The starting design was a 119-residue nanobody modelled against a DUF2093 domain-containing protein from Phenylobacterium sp.

Target sequence: MDASNKTGGPDLAVIHYGDGDFTVVRPGRFVLCAVSGVKIPLEALRYWSAVQQEAYAGPSEALTRWRGLNP

Starting nanobody: EVQLVESGGGLVQPGGSLTLSCAASGFTFSKYIMAWYRQAPGKKRELVAGIDKFGETTYMDSVKGRFTISRDNAKNSVYLQMNSLRAEDTAVYYCAAVEFNVAPIIGYWGQGTLVTVSS

Predicted starting complex, target first:
């Protein structure tokens, strides 16, 4: 899938992931999970890494990524 | 001082059951995702099951339907009920505690408890 790199568009939000909170930089409906690539609606966003500036769809993706970053 | 102390490992026959426990201290238990990882000889440590502060659980595919993770925030403890055990479940099982959404992400490991499934 050559055209899968969707980086802008009106539905994709741009988020700054902070320590305990996040800030919407560009409004949108969702972000992409850094592990699975699935869409995470902003109202369902629970897991992120401030250091990596990335979001995770659920506890599975978050824990898997954490293990990979902390071998 | 943070401590994660696993217990409940041992030798069991295929088809048997074990309950692993992990007692935590030294941090605010209710804020953390709790997880069990395992490491078999010659393999990388892999996620087995996790449970977040909202009670949402996850399991690796090969243990779904056989293992159940649970937590008791009043006792600062997390459990892994392991049923229908198979030889491939043989590993050292590690309790982990992780606080996401902070900078940096905070994580802790227990010392591990050995589970051997053997005929």
């Amino acid at each position: 899938m050559d055209a899968s790199n969707k980086t802008g568009g009106p539905d994709l939000a741009v988020i700054h992931y902070g320590d305990g909170d996040f800030t919407v930089v560009r409004p949108g409906r969702f972000v992409l999970c850094a592990v699975s690539g699935v869409k995470i609606p902003l109202e369902a966003l629970r897991y992120w890494s401030a250091v990596q500036q990335e979001a995770y769809a659920g506890p599975s993706e978050a824990l898997t990524r954490w293990r990979g970053l902390n071998p | 001082e943070v401590q994660l102390v696993e217990s409940g490992g041992g030798l069991v026959q295929p088809g048997g059951s074990l309950t692993l426990s992990c007692a935590a201290s030294g941090f605010t238990f209710s804020k953390y995702i709790m997880a069990w990882y395992r490491q078999a000889p010659g393999k990388k440590r892999e996620l087995v099951a996790g449970i977040d502060k909202f009670g949402e659980t996850t399991y690796m595919d090969s243990v779904k339907g056989r293992f159940t993770i649970s937590r008791d925030n009043a006792k600062n403890s997390v459990y892994l009920q392991m049923n229908s055990l198979r030889a491939e479940d043989t590993a050292v099982y590690y309790c982990a505690a992780v606080e996401f959404n902070v900078a940096p992400i905070i994580g802790y490991w227990g010392q591990g408890t050995l589970v051997t499934v053997s005929s």

All structures and effects on binding described here came from computation, not experiment. Residues are numbered sequentially along each chain, not by an antibody scheme.

The nanobody sat across a target helix and the neighbouring loops. From CDR3, Phe100 nestled among target Tyr47, Tyr56, Ala62, Leu63 and Trp66, while Asn101 hydrogen-bonded to the backbone of the target's loops. In CDR2, Asp52 hydrogen-bonded to target Tyr47 and Glu56 formed a salt bridge with target Arg46. Ile33 of CDR1 lay against target Tyr47 and Leu63, and framework residues Tyr37 and Trp109 covered Trp66 and Arg67 of the target helix.

## Round 1: Ile105→Val

Ile105 in CDR3 rested against target Ser49. Shortened to valine, it gave a variant predicted to bind less strongly than the starting design. Val105 still touched Ser49, so the contacts did not explain the loss. The starting nanobody remained the working design.

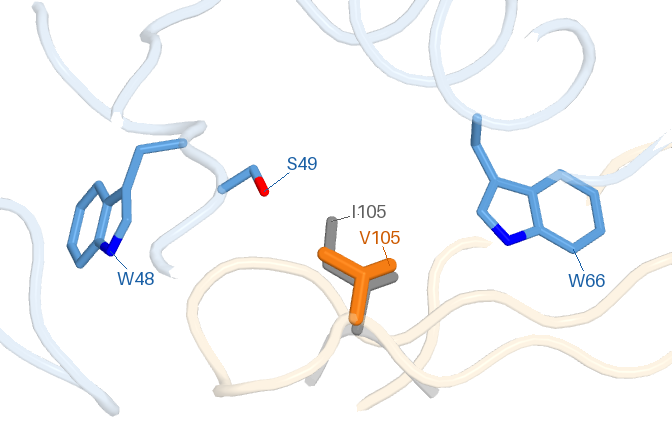
Ile105→Val, with the old side chain in gray, the new one in orange, and target Trp48, Ser49 and Trp66 in blue. Here and below, any dashes link polar atoms that lie close in one sampled model; the text goes by what most predictions agree on, which may be fewer bonds.

## Round 2: Phe54→Glu

Phe54→Glu put an acid in place of a CDR2 ring that lay against target Arg46. Predicted affinity stayed about level with the working design. Glu54 formed a salt bridge with Arg46, as did binder Asp52. Charge pairing may simply have made up for the lost ring contact, and the edit was not kept.

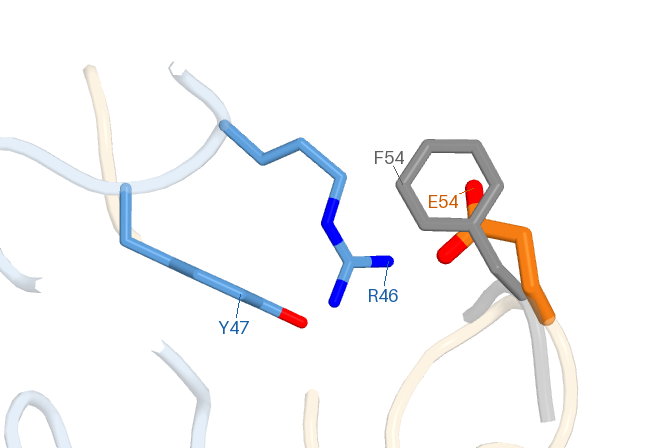
Phe54→Glu beside target Arg46 and Tyr47.

## Round 3: Val102→Lys

Val102 in CDR3 only grazed target Asp19 and Gly20. Its replacement by lysine probably made little difference to binding, as modelled. Lys102 gained a salt bridge with Asp19, and contact with target Pro59 passed from binder Thr58 to Asp52. The ion pair perhaps only repaid the cost of shedding water. Valine stayed.

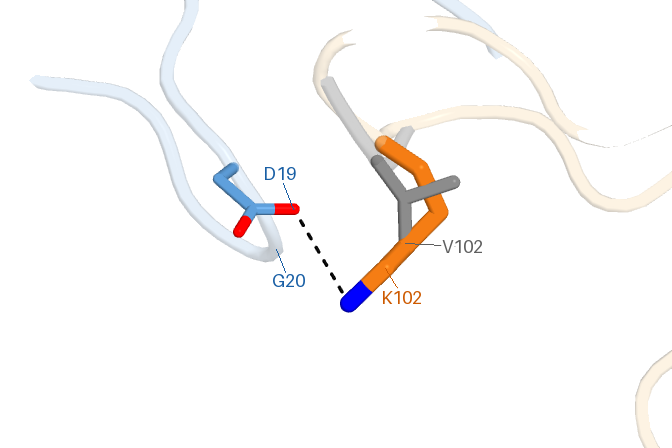
Val102→Lys near target Asp19 and Gly20.

## Round 4: Phe54→Tyr and Glu99→Leu

Phe54→Tyr added a hydroxyl to the ring beside target Arg46, while Glu99→Leu replaced a CDR3 residue with no lasting target contact. The pair's computed affinity exceeded that of the working design, and both edits were carried forward. Tyr54 still lay against Arg46, and Leu99 likewise made no stable contact. The contacts left the gain unexplained, and neither edit could be credited alone.

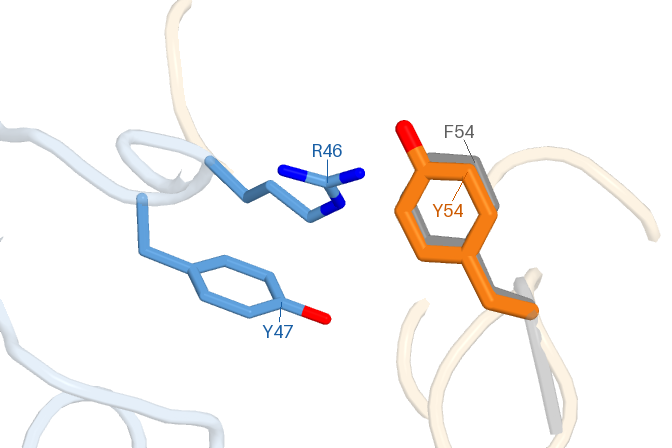
Phe54→Tyr beside target Arg46 and Tyr47.

## Round 5: Ile105→Val

Ile105→Val was tried again on the updated working design, where the isoleucine still touched target Ser49. According to the structural model, it decreased binding. Valine again kept the Ser49 contact, so the repeated result hinted at a fine preference for isoleucine's shape that the contacts did not reveal. Ile105 stayed.

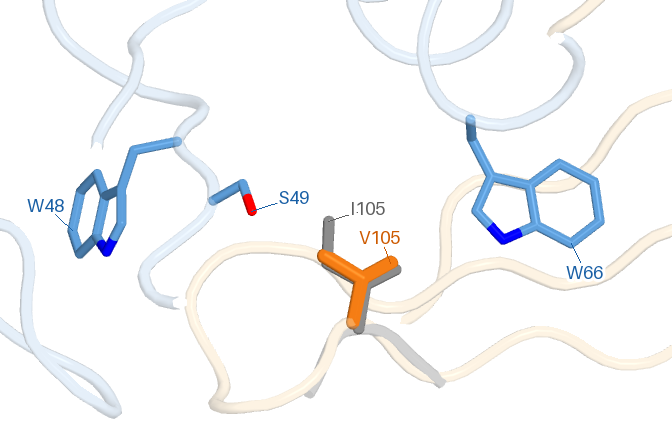
Ile105→Val with target Trp48, Ser49 and Trp66.

## Round 6: Phe100→Val

Phe100→Val removed the CDR3 ring that now touched target Tyr47, Tyr56, Ala62 and Trp66. In the prediction, the variant seemed to bind less strongly than the working design. Val100 reached only Tyr47. Binder Ile105 gained contact with Trp66, but binder Thr58 lost its hydrogen bond to target Ser60, and binder Ala103 left target Asp19. Valine was probably too small for this largely aromatic pocket and was dropped.

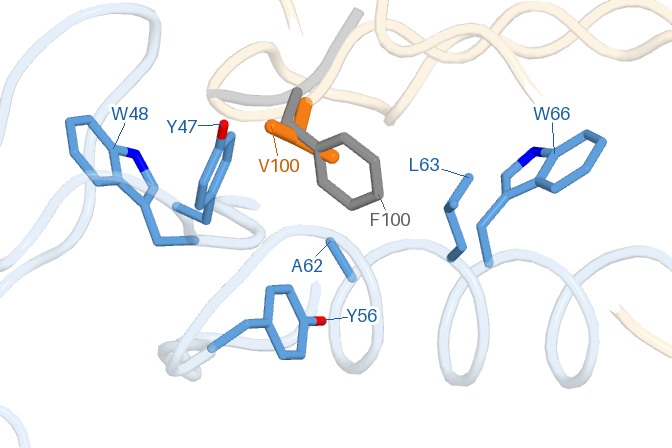
Phe100→Val among target Tyr47, Trp48, Tyr56, Ala62, Leu63 and Trp66.

## Round 7: Thr58→Val and Ile105→Asp

Thr58→Val removed a CDR2 hydroxyl from a residue hydrogen-bonded to target Ser60, and Ile105→Asp placed a charge where isoleucine had met target Ser49. Predicted affinity diminished, and neither edit was kept. Val58 touched Ser60 without the bond, Asp105 hydrogen-bonded to Ser49, and binder Asp52 stopped packing against target Tyr47. The new bond apparently did not offset the losses, though the cost could not be assigned to either edit.

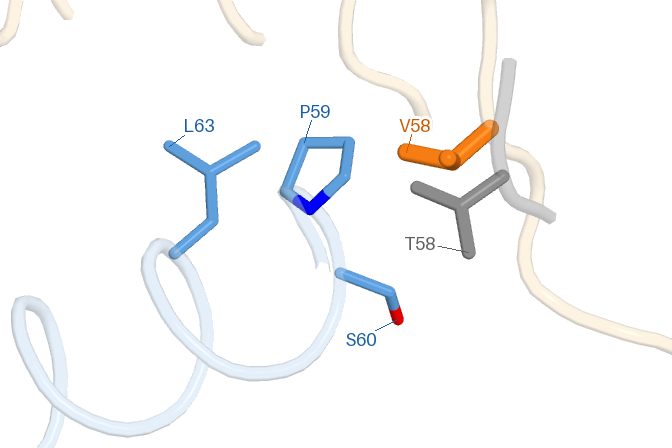
Thr58→Val beside target Pro59, Ser60 and Leu63.

## Round 8: Asn101→Ile

Asn101 in CDR3 paired its backbone with that of target Gly20 and Trp48, while its side chain bonded to the backbone of target Arg46 and Trp48. Asn101→Ile was predicted to impair binding severely and was discarded. Ile101 kept the backbone pairing and touched target Gly20, Tyr47 and Trp48, but the side-chain bonds vanished. A hydrocarbon cannot satisfy backbone polar groups, which likely outweighed the extra packing.

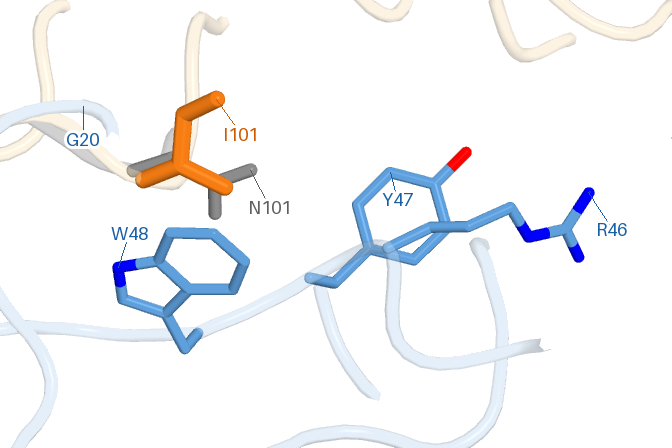
Asn101→Ile against target Gly20, Arg46, Tyr47 and Trp48.

## Round 9: Ile33→Val and Gly50→Arg

Ile33→Val trimmed the CDR1 side chain lying on target Tyr47 and Leu63, and Gly50→Arg enlarged a CDR2 residue that just brushed Leu63. The pair's computed affinity trailed the working design's by a wide margin, and both were dropped. The nanobody could not be placed reliably, so no new contacts could be read. A bulky charge beside Leu63 was a plausible cause, as was reduced packing at position 33.

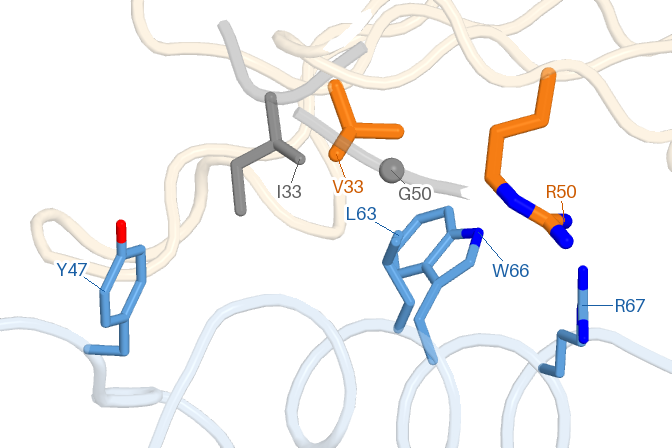
Ile33→Val and Gly50→Arg with target Tyr47, Leu63, Trp66 and Arg67.

## Round 10: Ile105→Tyr

Ile105→Tyr introduced a large ring at the CDR3 position touching target Ser49. According to the model, it greatly decreased binding. Tyr105 left Ser49 to lie on target Trp66 and Leu69 and hydrogen-bond to target Asn70, while binder Ala103 lost contact with target Asp19. Accommodating the ring may have unsettled CDR3, and the edit was set aside.

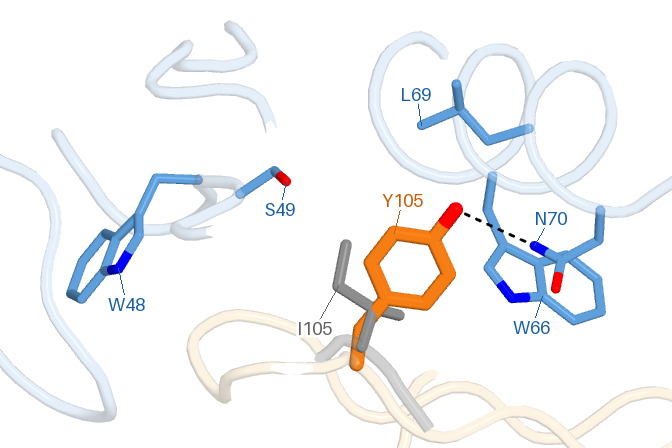
Ile105→Tyr among target Trp48, Ser49, Trp66, Leu69 and Asn70.

## Round 11: Asn101→Arg

Asn101→Arg put a long, charged hydrogen-bond donor in place of the amide that held the backbone of target Arg46 and Trp48. The modelled variant seemed to bind far less strongly than the working design. Arg101 preserved the backbone pairing and the bond to Arg46 but lost the side-chain bond to Trp48; binder Ile105 picked up target Trp66. The site probably suited a short group able both to donate and to accept, and asparagine stayed.

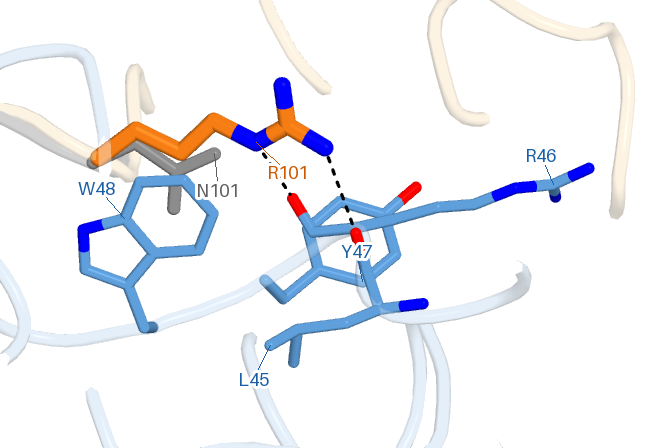
Asn101→Arg beside target Leu45, Arg46, Tyr47 and Trp48.

## Round 12: Tyr54→Ile and Thr58→Asn

Tyr54→Ile replaced the ring on target Arg46, and Thr58→Asn changed the hydrogen-bond partner of target Ser60. Expected affinity fell below that of the working design, which was retained. Ile54 scarcely reached Arg46, Asn58 touched Ser60 without bonding, and binder Asp52 no longer packed against target Tyr47. Either edit, or both, could have loosened the fit of CDR2.

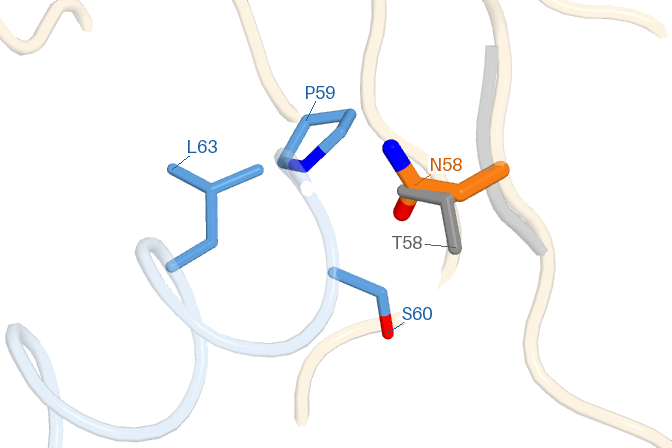
Thr58→Asn beside target Pro59, Ser60 and Leu63.

## Round 13: Lys53→Gly

Lys53 in CDR2 had no persistent contact with the target. Replacing it with glycine probably improved binding, as computed, and the edit joined the working design. Gly53 only skimmed target Tyr47, but binder Ile33 gained contact with target Pro59. The benefit was presumably indirect: glycine may have let the loop settle, or removing a positive charge may have eased the approach to target Arg46.

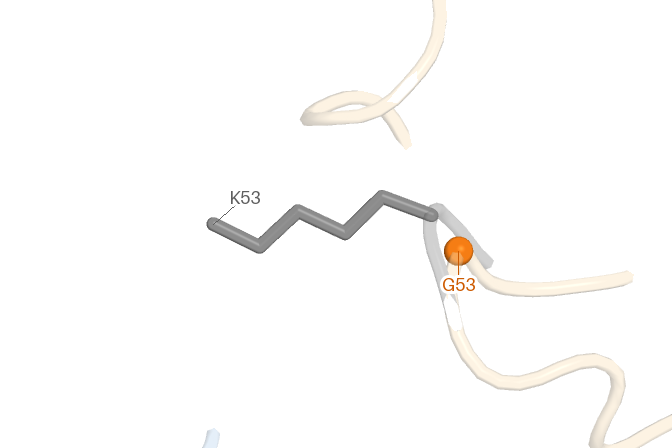
Lys53→Gly, with no target residue close enough to be drawn.

## Round 14: Ile33→Leu

Ile33→Leu moved the branch point of a side chain now touching target Tyr47, Pro59 and Leu63. Its predicted affinity trailed that of the working design. Leu33 lost Tyr47. Binder Thr58 gained Pro59 but lost its bond to target Ser60, and binder Asp52 and Val98 lost Pro59 and Leu63, respectively. With size unchanged, shape was the likely cause, and isoleucine stayed.

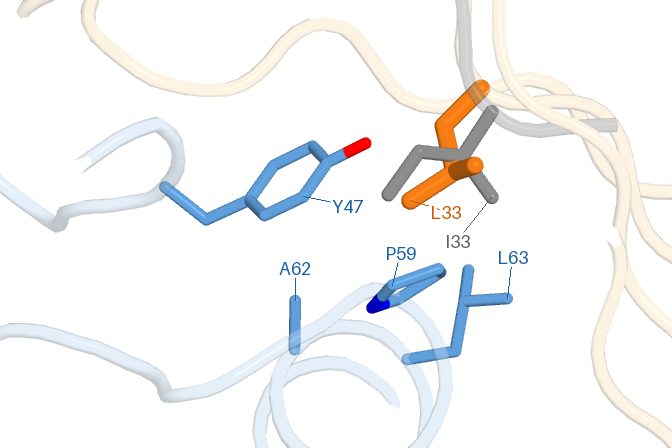
Ile33→Leu among target Tyr47, Pro59, Ala62 and Leu63.

## Round 15: Tyr54→His

Tyr54→His substituted a smaller, more polar ring for the one resting on target Arg46. The structural model indicated decreased binding, and the edit was not kept. His54 hardly met Arg46, and binder Asp52 lost contact with target Pro59. Histidine probably offered a poorer face to the arginine's positive charge than tyrosine did.

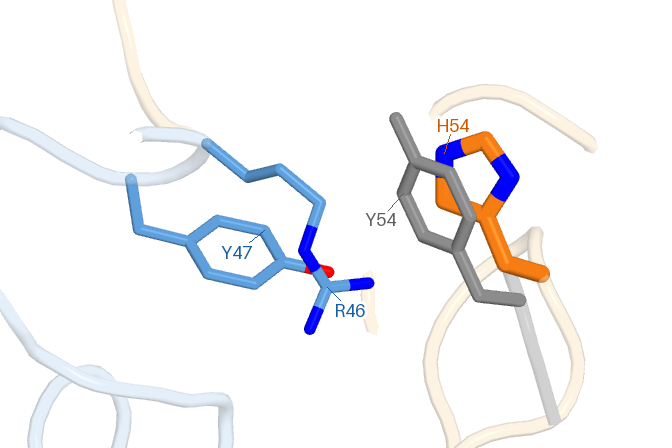
Tyr54→His beside target Arg46 and Tyr47.

## Round 16: Phe100→Trp and Asn101→Met

Phe100→Trp enlarged the ring among target Tyr47, Tyr56, Ala62 and Trp66, while Asn101→Met removed the amide bonded to target Arg46 and Trp48. The variant was predicted to bind far less strongly than the working design and was discarded. No trustworthy arrangement of the complex emerged. Loss of the amide might have sufficed, given the earlier edits at 101, so tryptophan's own effect remained unknown.

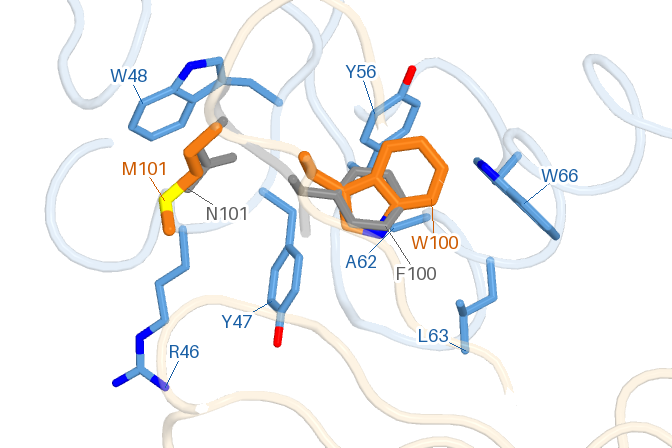
Phe100→Trp and Asn101→Met with target residues including Arg46, Tyr47, Trp48, Tyr56 and Trp66.

## Round 17: Ile33→Phe

Ile33→Phe brought a ring to the position packed against target Tyr47, Pro59 and Leu63. Computed affinity diminished sharply, and the working design stood. Like leucine, Phe33 lost Tyr47, and the same contacts of binder Asp52, Thr58 and Val98 disappeared, although binder Phe100 gained Leu63. The contacts did not explain the larger penalty, but the rigid ring may have crowded the site.

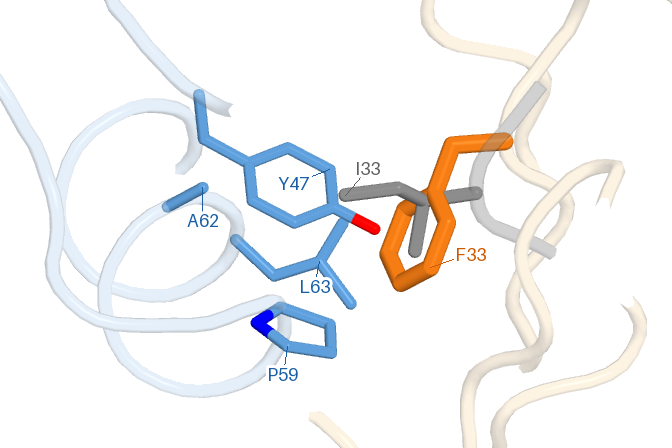
Ile33→Phe among target Tyr47, Pro59, Ala62 and Leu63.

## Round 18: Gly50→Met

Gly50→Met added a flexible, nonpolar side chain where glycine had only brushed target Leu63. The edit was predicted to improve binding and was kept. Met50 packed against target Pro59 and Leu63, and binder Phe100 also reached Leu63. Filling spare room beside the helix apparently outweighed two losses: binder Leu47 left Leu63, and binder Thr58 gave up its bond to target Ser60.

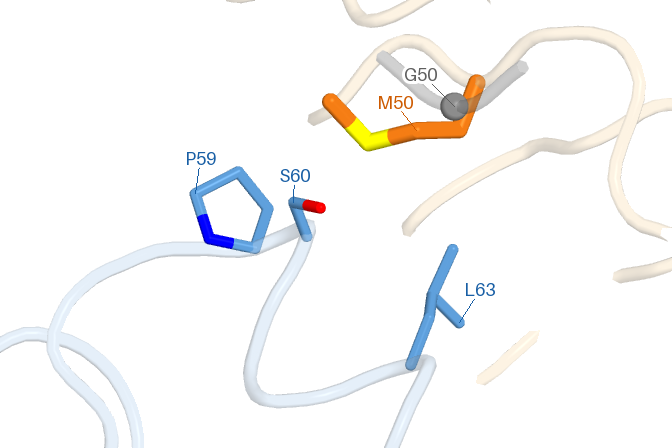
Gly50→Met beside target Pro59, Ser60 and Leu63.

## What the target favored

The best design carried Gly50→Met, Lys53→Gly, Phe54→Tyr and Glu99→Leu. It was predicted to bind far better than the starting nanobody, through a confidently modelled interface.

Final nanobody: EVQLVESGGGLVQPGGSLTLSCAASGFTFSKYIMAWYRQAPGKKRELVAMIDGYGETTYMDSVKGRFTISRDNAKNSVYLQMNSLRAEDTAVYYCAAVLFNVAPIIGYWGQGTLVTVSS

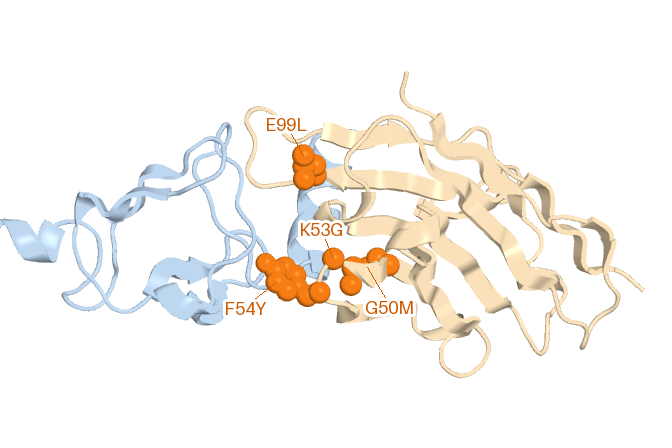
The final complex, with the target in pale blue, the binder in pale orange, and side chains that differ from the start as orange spheres.

The predictions favored a closely fitted core of binder residues. Position 101 called for asparagine, whose short amide bonded to the backbone of target Arg46 and Trp48. Position 100 suited phenylalanine, spanning the pocket between target Tyr47 and Trp66. Isoleucine was preferred at 33, where it reached target Tyr47 as well as the helix, and at 105 beside target Ser49. Position 50 had room for a flexible hydrophobic side chain over target Pro59 and Leu63.

Around this core, the models favored glycine at binder position 53 and a residue at 54 that engaged target Arg46, whether through a six-membered ring or a salt bridge. Binder Asp52 and Glu56 also paired with that arginine, though neither was varied. The hydrogen bond from binder Thr58 appeared expendable, and the separate contributions of binder Tyr54 and Leu99 were unresolved.

The predictions argued against replacing the amide at 101, shrinking the ring at 100, reshaping either isoleucine or, less certainly, putting a bulky charge at 50. An added salt bridge alone brought no computed gain, and new contacts did not rescue a side chain that gave up the fit of Asn101 or Ile105.